Side chains at a nanobody interface with a FixJ-like response regulator

The target is a two-component response regulator with a FixJ-like domain, from Methylobacteriaceae. The binding site spans a helical face bearing P16, L19, Q20, C23, F24, E27, G28 and E29, and a neighboring strand running from V33 to F36, followed by G37.

Target sequence: MSTPLPSPIYVVDDDPAVLQSLCFLLEGEGHRVEAFGSGACVLAAFPGPEPHYIVVDYVMPAMDGIEVFSRLRALDVRAPVVLMTGDPGVSVRRRAREIGLPLIEKPLAYEPLLAMLATGVVLSPNASP

Starting nanobody: EVQLVESGGGLVRAGGSLRLSCAASLRGYSFSESAFGWFRQDPGKEREFVAAIDAGDGSTSYPDSVKGRFTISKDNARNAVYLQMNNLKPEDTAVYYCAVFVNDPSTGRYYTYWGQGTQVTVSS

Structure prediction before any mutation:
Amino acid sequence: MSTPLPSPIYVVDDDPAVLQSLCFLLEGEGHRVEAFGSGACVLAAFPGPEPHYIVVDYVMPAMDGIEVFSRLRALDVRAPVVLMTGDPGVSVRRRAREIGLPLIEKPLAYEPLLAMLATGVVLSPNASP
Amino acid sequence: EVQLVESGGGLVRAGGSLRLSCAASLRGYSFSESAFGWFRQDPGKEREFVAAIDAGDGSTSYPDSVKGRFTISKDNARNAVYLQMNNLKPEDTAVYYCAVFVNDPSTGRYYTYWGQGTQVTVSS
Repeated sequence: MSTPLPSPIYVVDDDPAVLQSLCFLLEGEGHRVEAFGSGACVLAAFPGPEPHYIVVDYVMPAMDGIEVFSRLRALDVRAPVVLMTGDPGVSVRRRAREIGLPLIEKPLAYEPLLAMLATGVVLSPNASP
Repeated sequence: EVQLVESGGGLVRAGGSLRLSCAASLRGYSFSESAFGWFRQDPGKEREFVAAIDAGDGSTSYPDSVKGRFTISKDNARNAVYLQMNNLKPEDTAVYYCAVFVNDPSTGRYYTYWGQGTQVTVSS
């Protein structure tokens, strides 16, 4: 077993346009991506194979991204998680810091996300069909 | 299964125009409800976003590097997506890829599929 498939990046956001943009960005960078429209959808993937990284939006109906993170950890999911938010206030930044959850601001500034993924991701070569 | 086939690439002089086409076969997904994008990649570099057209309403987006010169469009009747490229510059030289973003309503998951690319070369 010398070349397993790279573990995917999971992306979670209730906004299809954000999911589209992230998937296009990350797949275009050579990552394998699986995208989920809600916290409930991504939680339903576990128990299961661990992704390489989980990118989760903070503001979502029913279950925000911090709650998703807490539930993932309660399920013993150990994949690294990064929180996305469109306008992080002091309260969100403090909450994320207290639980060790990295936070990035959307939109347009995906460079920090790509940097995080580059340090912790086995980059696949251009994975075109 | 999903297949995307790009065409229309070639060699063109700076200032010229090209129109790329992407023929889509989306077995199991609705073409009219899918989002599409164009990307390009220089050898040894990361893929670069060029254009997107959203599902349903046809809203479009472009980076500043091509805004005003490139136009994405979608023809639901022909299951095709186009990229009109005007006022081409040598830095537009790349392999251009079509991509589609689809939703599986049975699982709530989304998927991206890619074409194989078409070469565009802009000479000075």

Residues are numbered sequentially along each chain, not by an antibody convention, and every mutation is in the nanobody. All structures and binding effects described here come from computation, not experiment. Each variant is compared with the parent sequence, meaning the best design up to that point.

The first variant is Y110->M, in CDR3. The tyrosine rests against target P16, L19 and A35, and its backbone hydrogen bonds to that of target A35. Predicted binding is greatly reduced, and no reliable pose emerges. Methionine is hydrophobic but flexible, and probably cannot replace the broad, rigid surface of a ring.

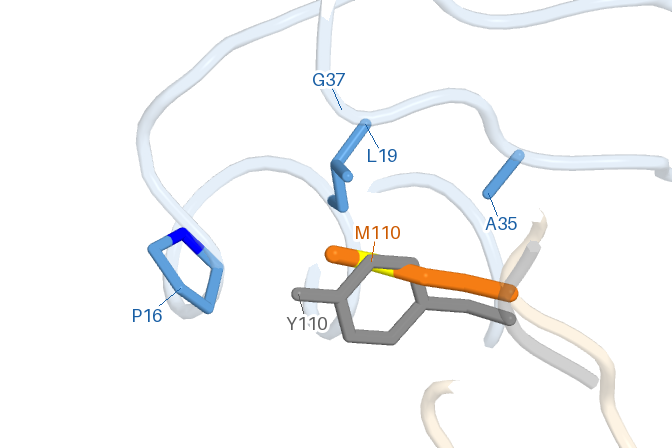
Y110->M beside target P16, L19, A35 and G37, with the old side chain in gray, the new one in orange and target residues in blue. The close-ups each come from a single predicted structure, whose polar contacts are dashed; only those that persist from model to model count as bonds in the text.

Next come A35->P, A52->K and T112->N together. Nanobody A35, in CDR1, contacts target Q20, which A52 in CDR2 only grazes, while T112 in CDR3 lies against target F24 and E27. Predicted affinity is lower, and the nanobody's placement is uncertain. Proline constrains the backbone, lysine adds bulk and charge, and asparagine removes a methyl group; any of these could be responsible.

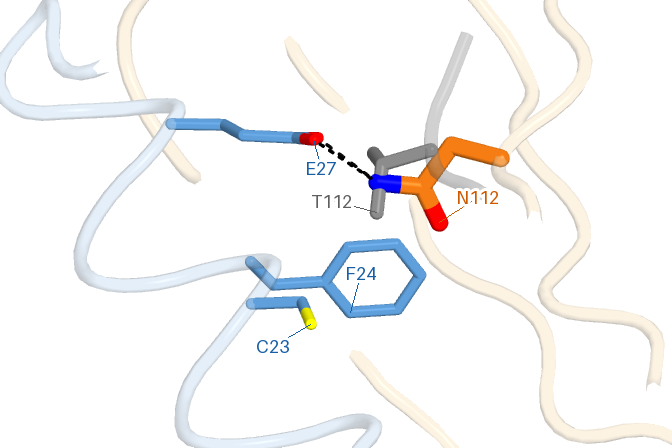
T112->N with target C23, F24 and E27.

G108->P changes a CDR3 glycine whose backbone hydrogen bonds to the backbone of target G37. The mutation is predicted to destabilize the complex severely, leaving no dependable pose. Proline has no amide hydrogen and cannot adopt many conformations open to glycine, so it may distort the loop.

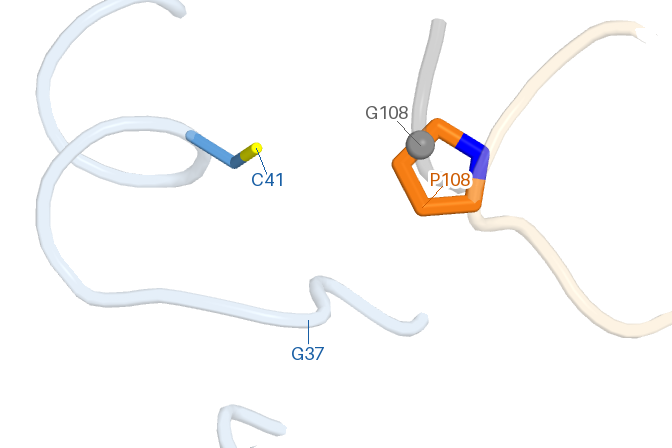
G108->P with target G37 and C41.

Another variant pairs T107->I with T112->N. T107 only brushes target C41, whereas T112 contacts target F24 and E27. Predicted binding is much weaker, and the modelled arrangement is unreliable. Asparagine at 112 has now appeared in two weaker variants, which raises suspicion, but other mutations accompany it each time.

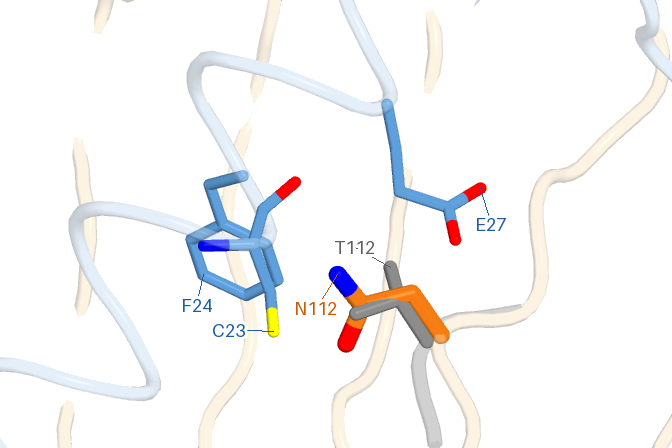
T112->N with target C23, F24 and E27, with the variant laid onto the parent's pose.

A99->G, G108->L and T112->S are all in CDR3. A99 lies just within reach of target F24, G108 makes its backbone bond to target G37, and T112 meets target F24 and E27. Predicted affinity is far lower, with no well-defined pose. Moving a glycine from one position to another may upset the loop's shape, though the separate effects are unknown.

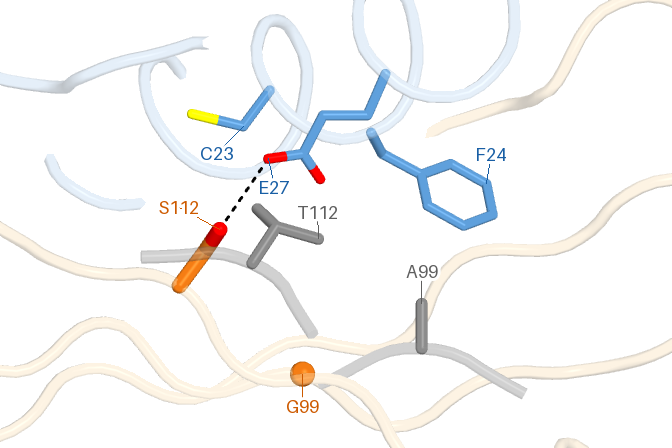
T112->S and A99->G with target C23, F24 and E27.

R109->I replaces an arginine that forms a salt bridge with target E34 and leans on target F36. Predicted binding is sharply reduced. There is no trustworthy structure to inspect, but the chemistry suggests a reason: arginine offers both a hydrocarbon stretch for the ring and a positive tip for the glutamate, and isoleucine offers only hydrocarbon.

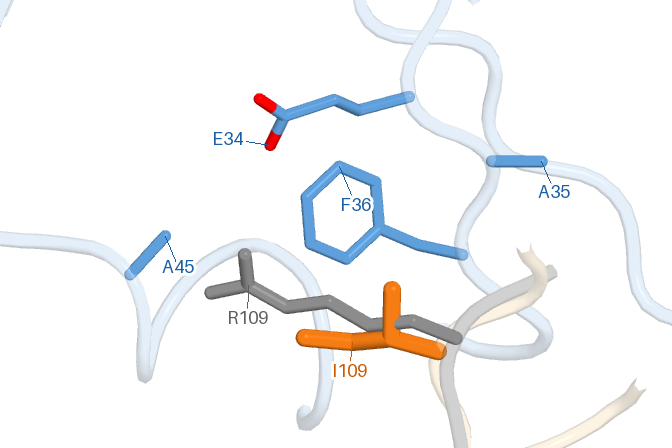
R109->I with target E34, A35, F36 and A45.

A52->R is combined with G108->L. The alanine makes marginal contact with target Q20, and the glycine bonds to the backbone of target G37. The pair is predicted to destabilize the complex strongly, and no convincing pose is found. Both put large side chains where there was little or none, so crowding is plausible. Every variant that replaces G108 has fared poorly, although only proline is tested alone.

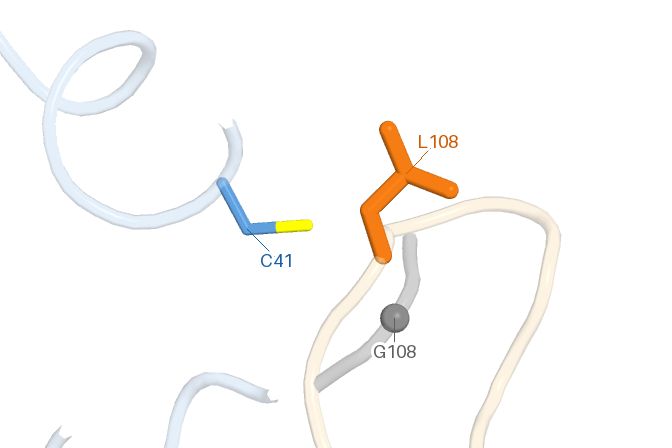
G108->L with target C41.

A99->L enlarges the alanine that hardly reaches target F24. Predicted binding is improved, and this variant becomes the parent sequence. The leucine now packs against F24, probably filling space beside the ring and burying more hydrophobic surface. Contacts also appear elsewhere: nanobody F39 meets target G28, F101 meets target A35, and R109 meets target C41.

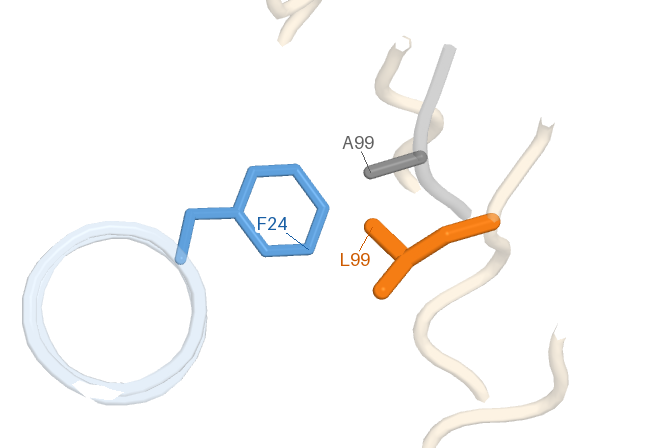
A99->L with target F24.

On this parent, A35->G, D54->E and F101->P are made together. Nanobody A35 touches target Q20, D54 in CDR2 hydrogen bonds to it, and F101 in CDR3 spreads across target L19, Q20, C23, F24 and A35. Predicted affinity is much lower, and the pose is unresolved. Losing such a central ring is a likely cause, but the other mutations may contribute.

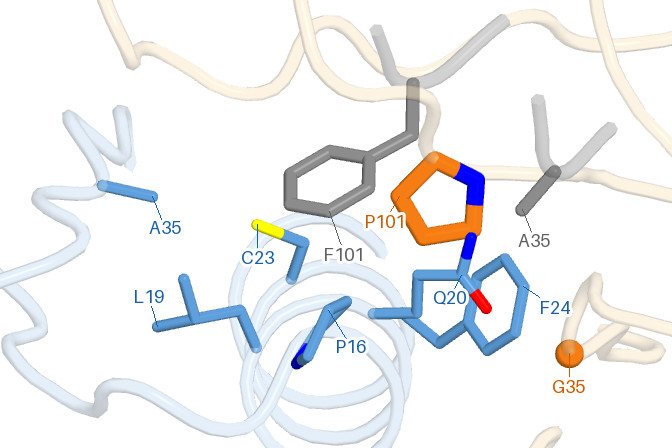
F101->P and A35->G with target P16, L19, Q20, C23, F24 and A35.

I53->S and D54->N alter adjacent CDR2 residues. I53 has only a glancing contact with target Q20, while D54 hydrogen bonds to it. Predicted binding is stronger, and both mutations are carried forward. N54 now scarcely touches Q20, but the backbones of S53 and nanobody A55 hydrogen bond to it. A55 also contacts target P16, while F101 loses target A35. The loop seems to settle differently around the glutamine, and neither mutation can be credited alone.

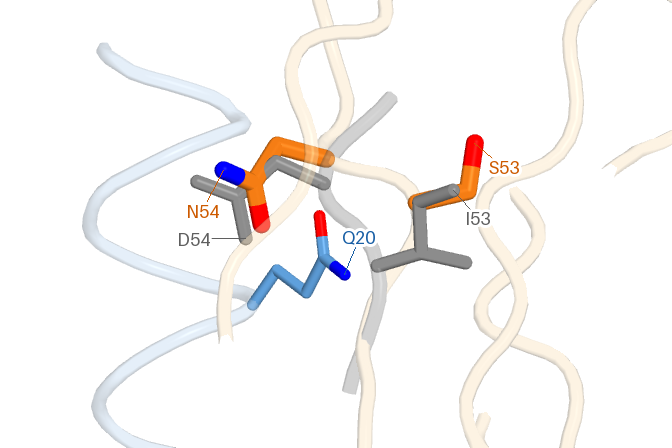
I53->S and D54->N with target Q20.

Y110->V removes the ring that lies on target P16, L19 and A35, at the residue whose backbone pairs with that A35. The result is a large predicted destabilization, without a credible pose. Valine suits strand-like backbones, but it is short. Together with the methionine result, this suggests that hydrophobicity alone is insufficient here.

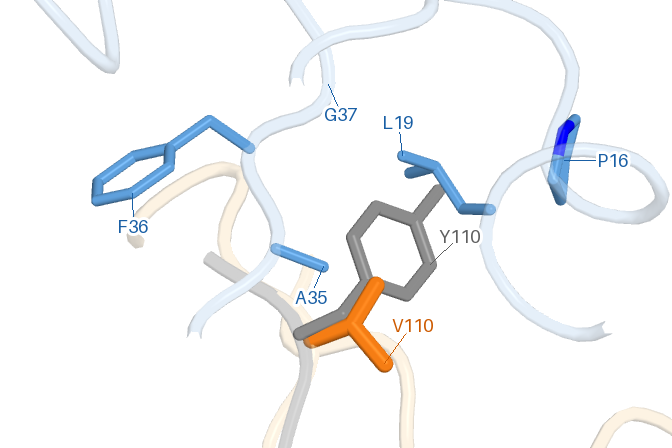
Y110->V with target P16, L19, A35, F36 and G37.

S53->I restores the original isoleucine, alongside F101->K. The serine's backbone bonds to target Q20, and the phenylalanine covers target L19, Q20, C23 and F24. Predicted binding is far weaker, and the docking is uncertain. Isoleucine was compatible with a defined pose in earlier parents, so the likelier problem is a lysine charge on a mostly nonpolar patch.

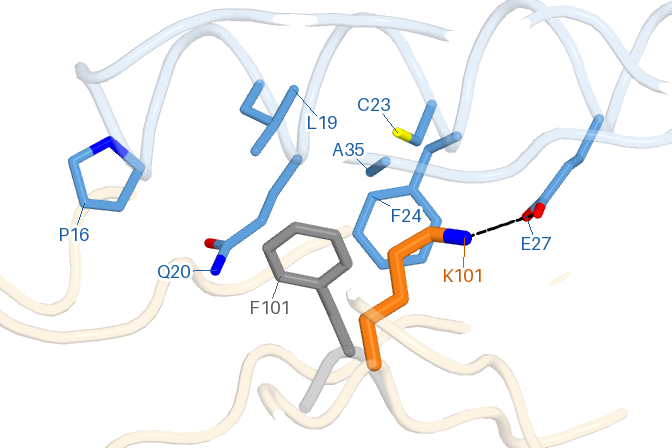
F101->K with target P16, L19, Q20, C23, F24, E27 and A35.

The next variant combines T107->R, Y110->F and T112->S. T107 grazes target C41, Y110 contacts target P16, L19 and A35, and T112 in this parent rests on target E27. Predicted affinity is higher, and all three mutations enter the parent sequence. R107 has no persistent target contact. F110 gives up P16 but keeps L19, A35 and the backbone bond, suggesting that the tyrosine hydroxyl is dispensable. S112 stays against E27.

Elsewhere, N54 now packs and hydrogen bonds with target Q20, and F101 regains target A35. The S53 bond to Q20, the A55 contact with P16 and the G108 bond to G37 disappear. These exchanges do not reveal which mutation supplies the gain.

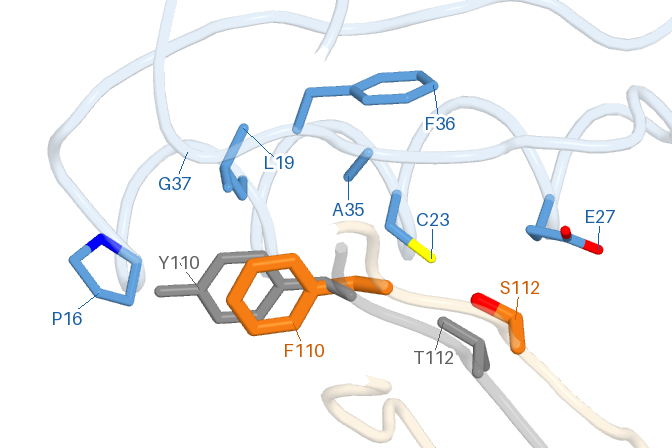
Y110->F and T112->S with target P16, L19, C23, E27, A35, F36 and G37.

S112->Q lengthens the small residue lying against target E27. Predicted binding is greatly reduced. Yet the glutamine packs on target C23 and E27 and hydrogen bonds to E27 and the backbone of target V33, and G108 recovers its bond to target G37. Meanwhile, F110 loses its packing on target A35, and framework W114 loses its hydrogen bond to E27. The longer side chain may displace more valuable interactions, so added contacts need not mean a better design.

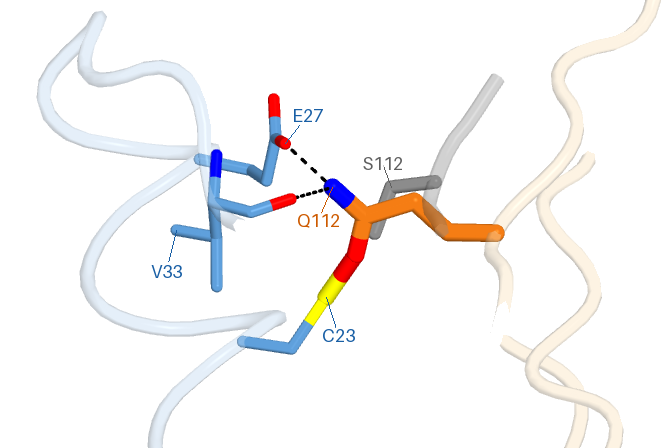
S112->Q with target C23, E27 and V33.

F36->Y, S53->Y and L99->M follow. Nanobody F36, in CDR1, is at the fringe of target F24, S53 is at the fringe of target Q20, and L99 packs against F24. This combination is predicted to destabilize the complex. Both tyrosines remain marginal and M99 still meets F24, while nanobody F49 gains contact with F24 and G108 bonds to target G37. The contacts do not explain the decline.

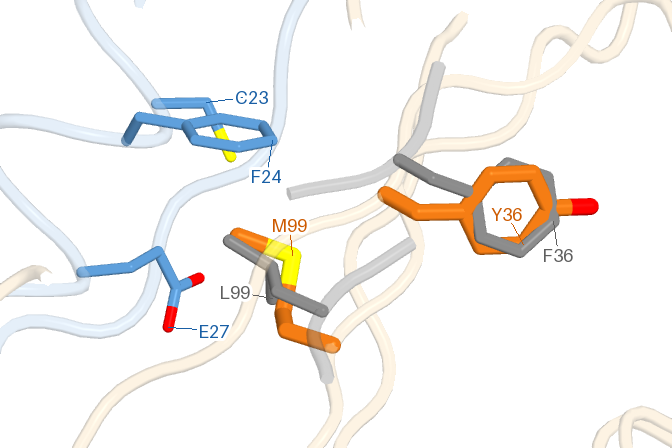
L99->M and F36->Y with target C23, F24 and E27.

R109->V changes the arginine that packs along target E34 and F36 and pairs with the E34 charge. Predicted affinity is lower. Valine still touches both residues, but the salt bridge is gone. As with isoleucine on the earlier parent, nonpolar contact apparently does not make up for the missing charge.

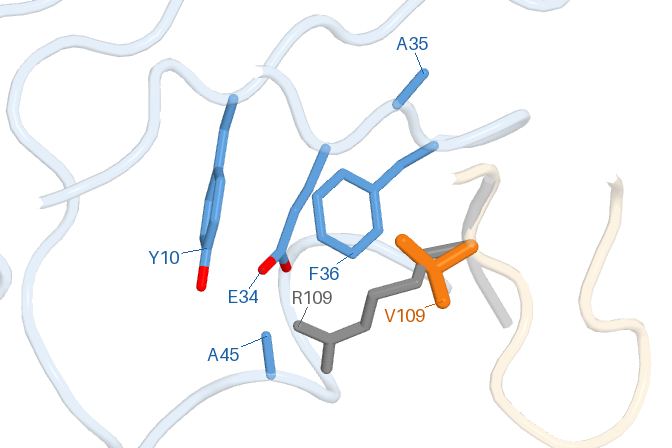
R109->V with target Y10, E34, A35, F36 and A45.

L99->A and F110->Y return to starting residues and are joined by F101->H. L99 contacts target F24, F101 covers target L19, Q20, C23 and A35, and F110 lies on L19 and A35. Predicted binding is much weaker, and no clear pose remains. The variant undoes the favorable leucine and puts a smaller, more polar ring at 101, and both probably contribute.

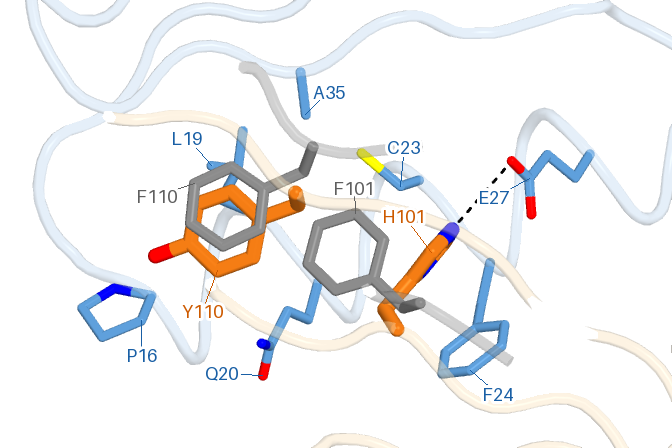
F101->H and F110->Y with target P16, L19, Q20, C23, F24, E27 and A35.

F101->S is paired with S112->K. The phenylalanine sits over target L19, Q20, C23 and A35, and the serine against target E27. Predicted binding is drastically reduced, with no reliable pose. Lysine might seem a natural partner for E27, but it is long, like the glutamine tried here, and serine at 101 cannot cover the same surface as a ring. Either could account for the loss.

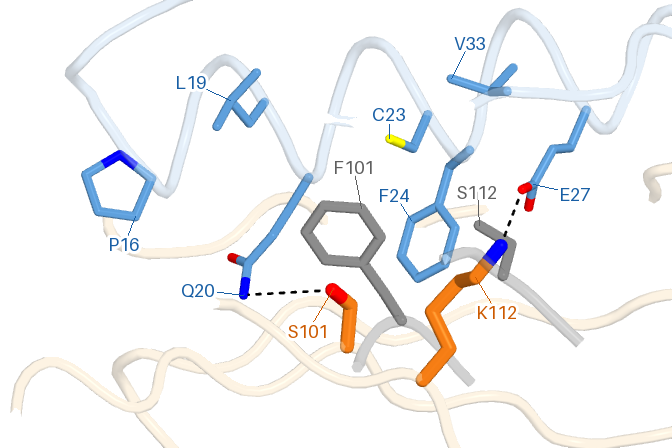
F101->S and S112->K with target P16, L19, Q20, C23, F24, E27 and V33.

The best design overall carries I53->S, D54->N, A99->L, T107->R, Y110->F and T112->S. Its predicted binding is much stronger than that of the starting nanobody, and its interface is modelled with confidence.

Final nanobody: EVQLVESGGGLVRAGGSLRLSCAASLRGYSFSESAFGWFRQDPGKEREFVAASNAGDGSTSYPDSVKGRFTISKDNARNAVYLQMNNLKPEDTAVYYCLVFVNDPSRGRFYSYWGQGTQVTVSS

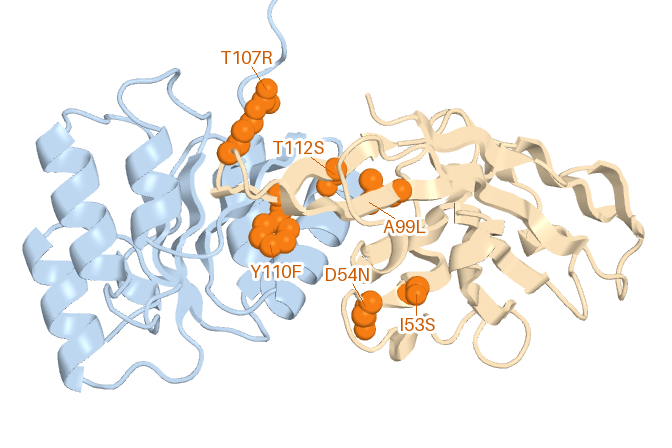
The whole final complex, with the target in pale blue, the nanobody in pale orange and side chains that differ from the start as orange spheres.

For this target, the predictions favor a hydrophobic core supplied mainly by CDR3. Leucine at nanobody position 99 packs on target F24, which nanobody F39 and A52 also contact. Phenylalanine at 101 covers target L19, Q20, C23 and A35; every replacement fares poorly, though none is tested alone. Position 110 favors an aromatic ring, phenylalanine or tyrosine, over target L19 and A35, with its backbone bonded to the target strand.

Around that core, the predictions favor arginine at 109 for target E34 and F36, and a small serine or threonine at 112, leaving W114 free to bond with target E27. In CDR2, they favor serine and asparagine together at 53 and 54, beside target Q20. Glycine remains the safest choice at 108, probably for loop shape, since the best design lacks its bond to target G37. The changes to avoid are removing either CDR3 ring at 101 or 110, putting a nonpolar residue at 109, placing proline at 108, and lengthening the side chain at 112.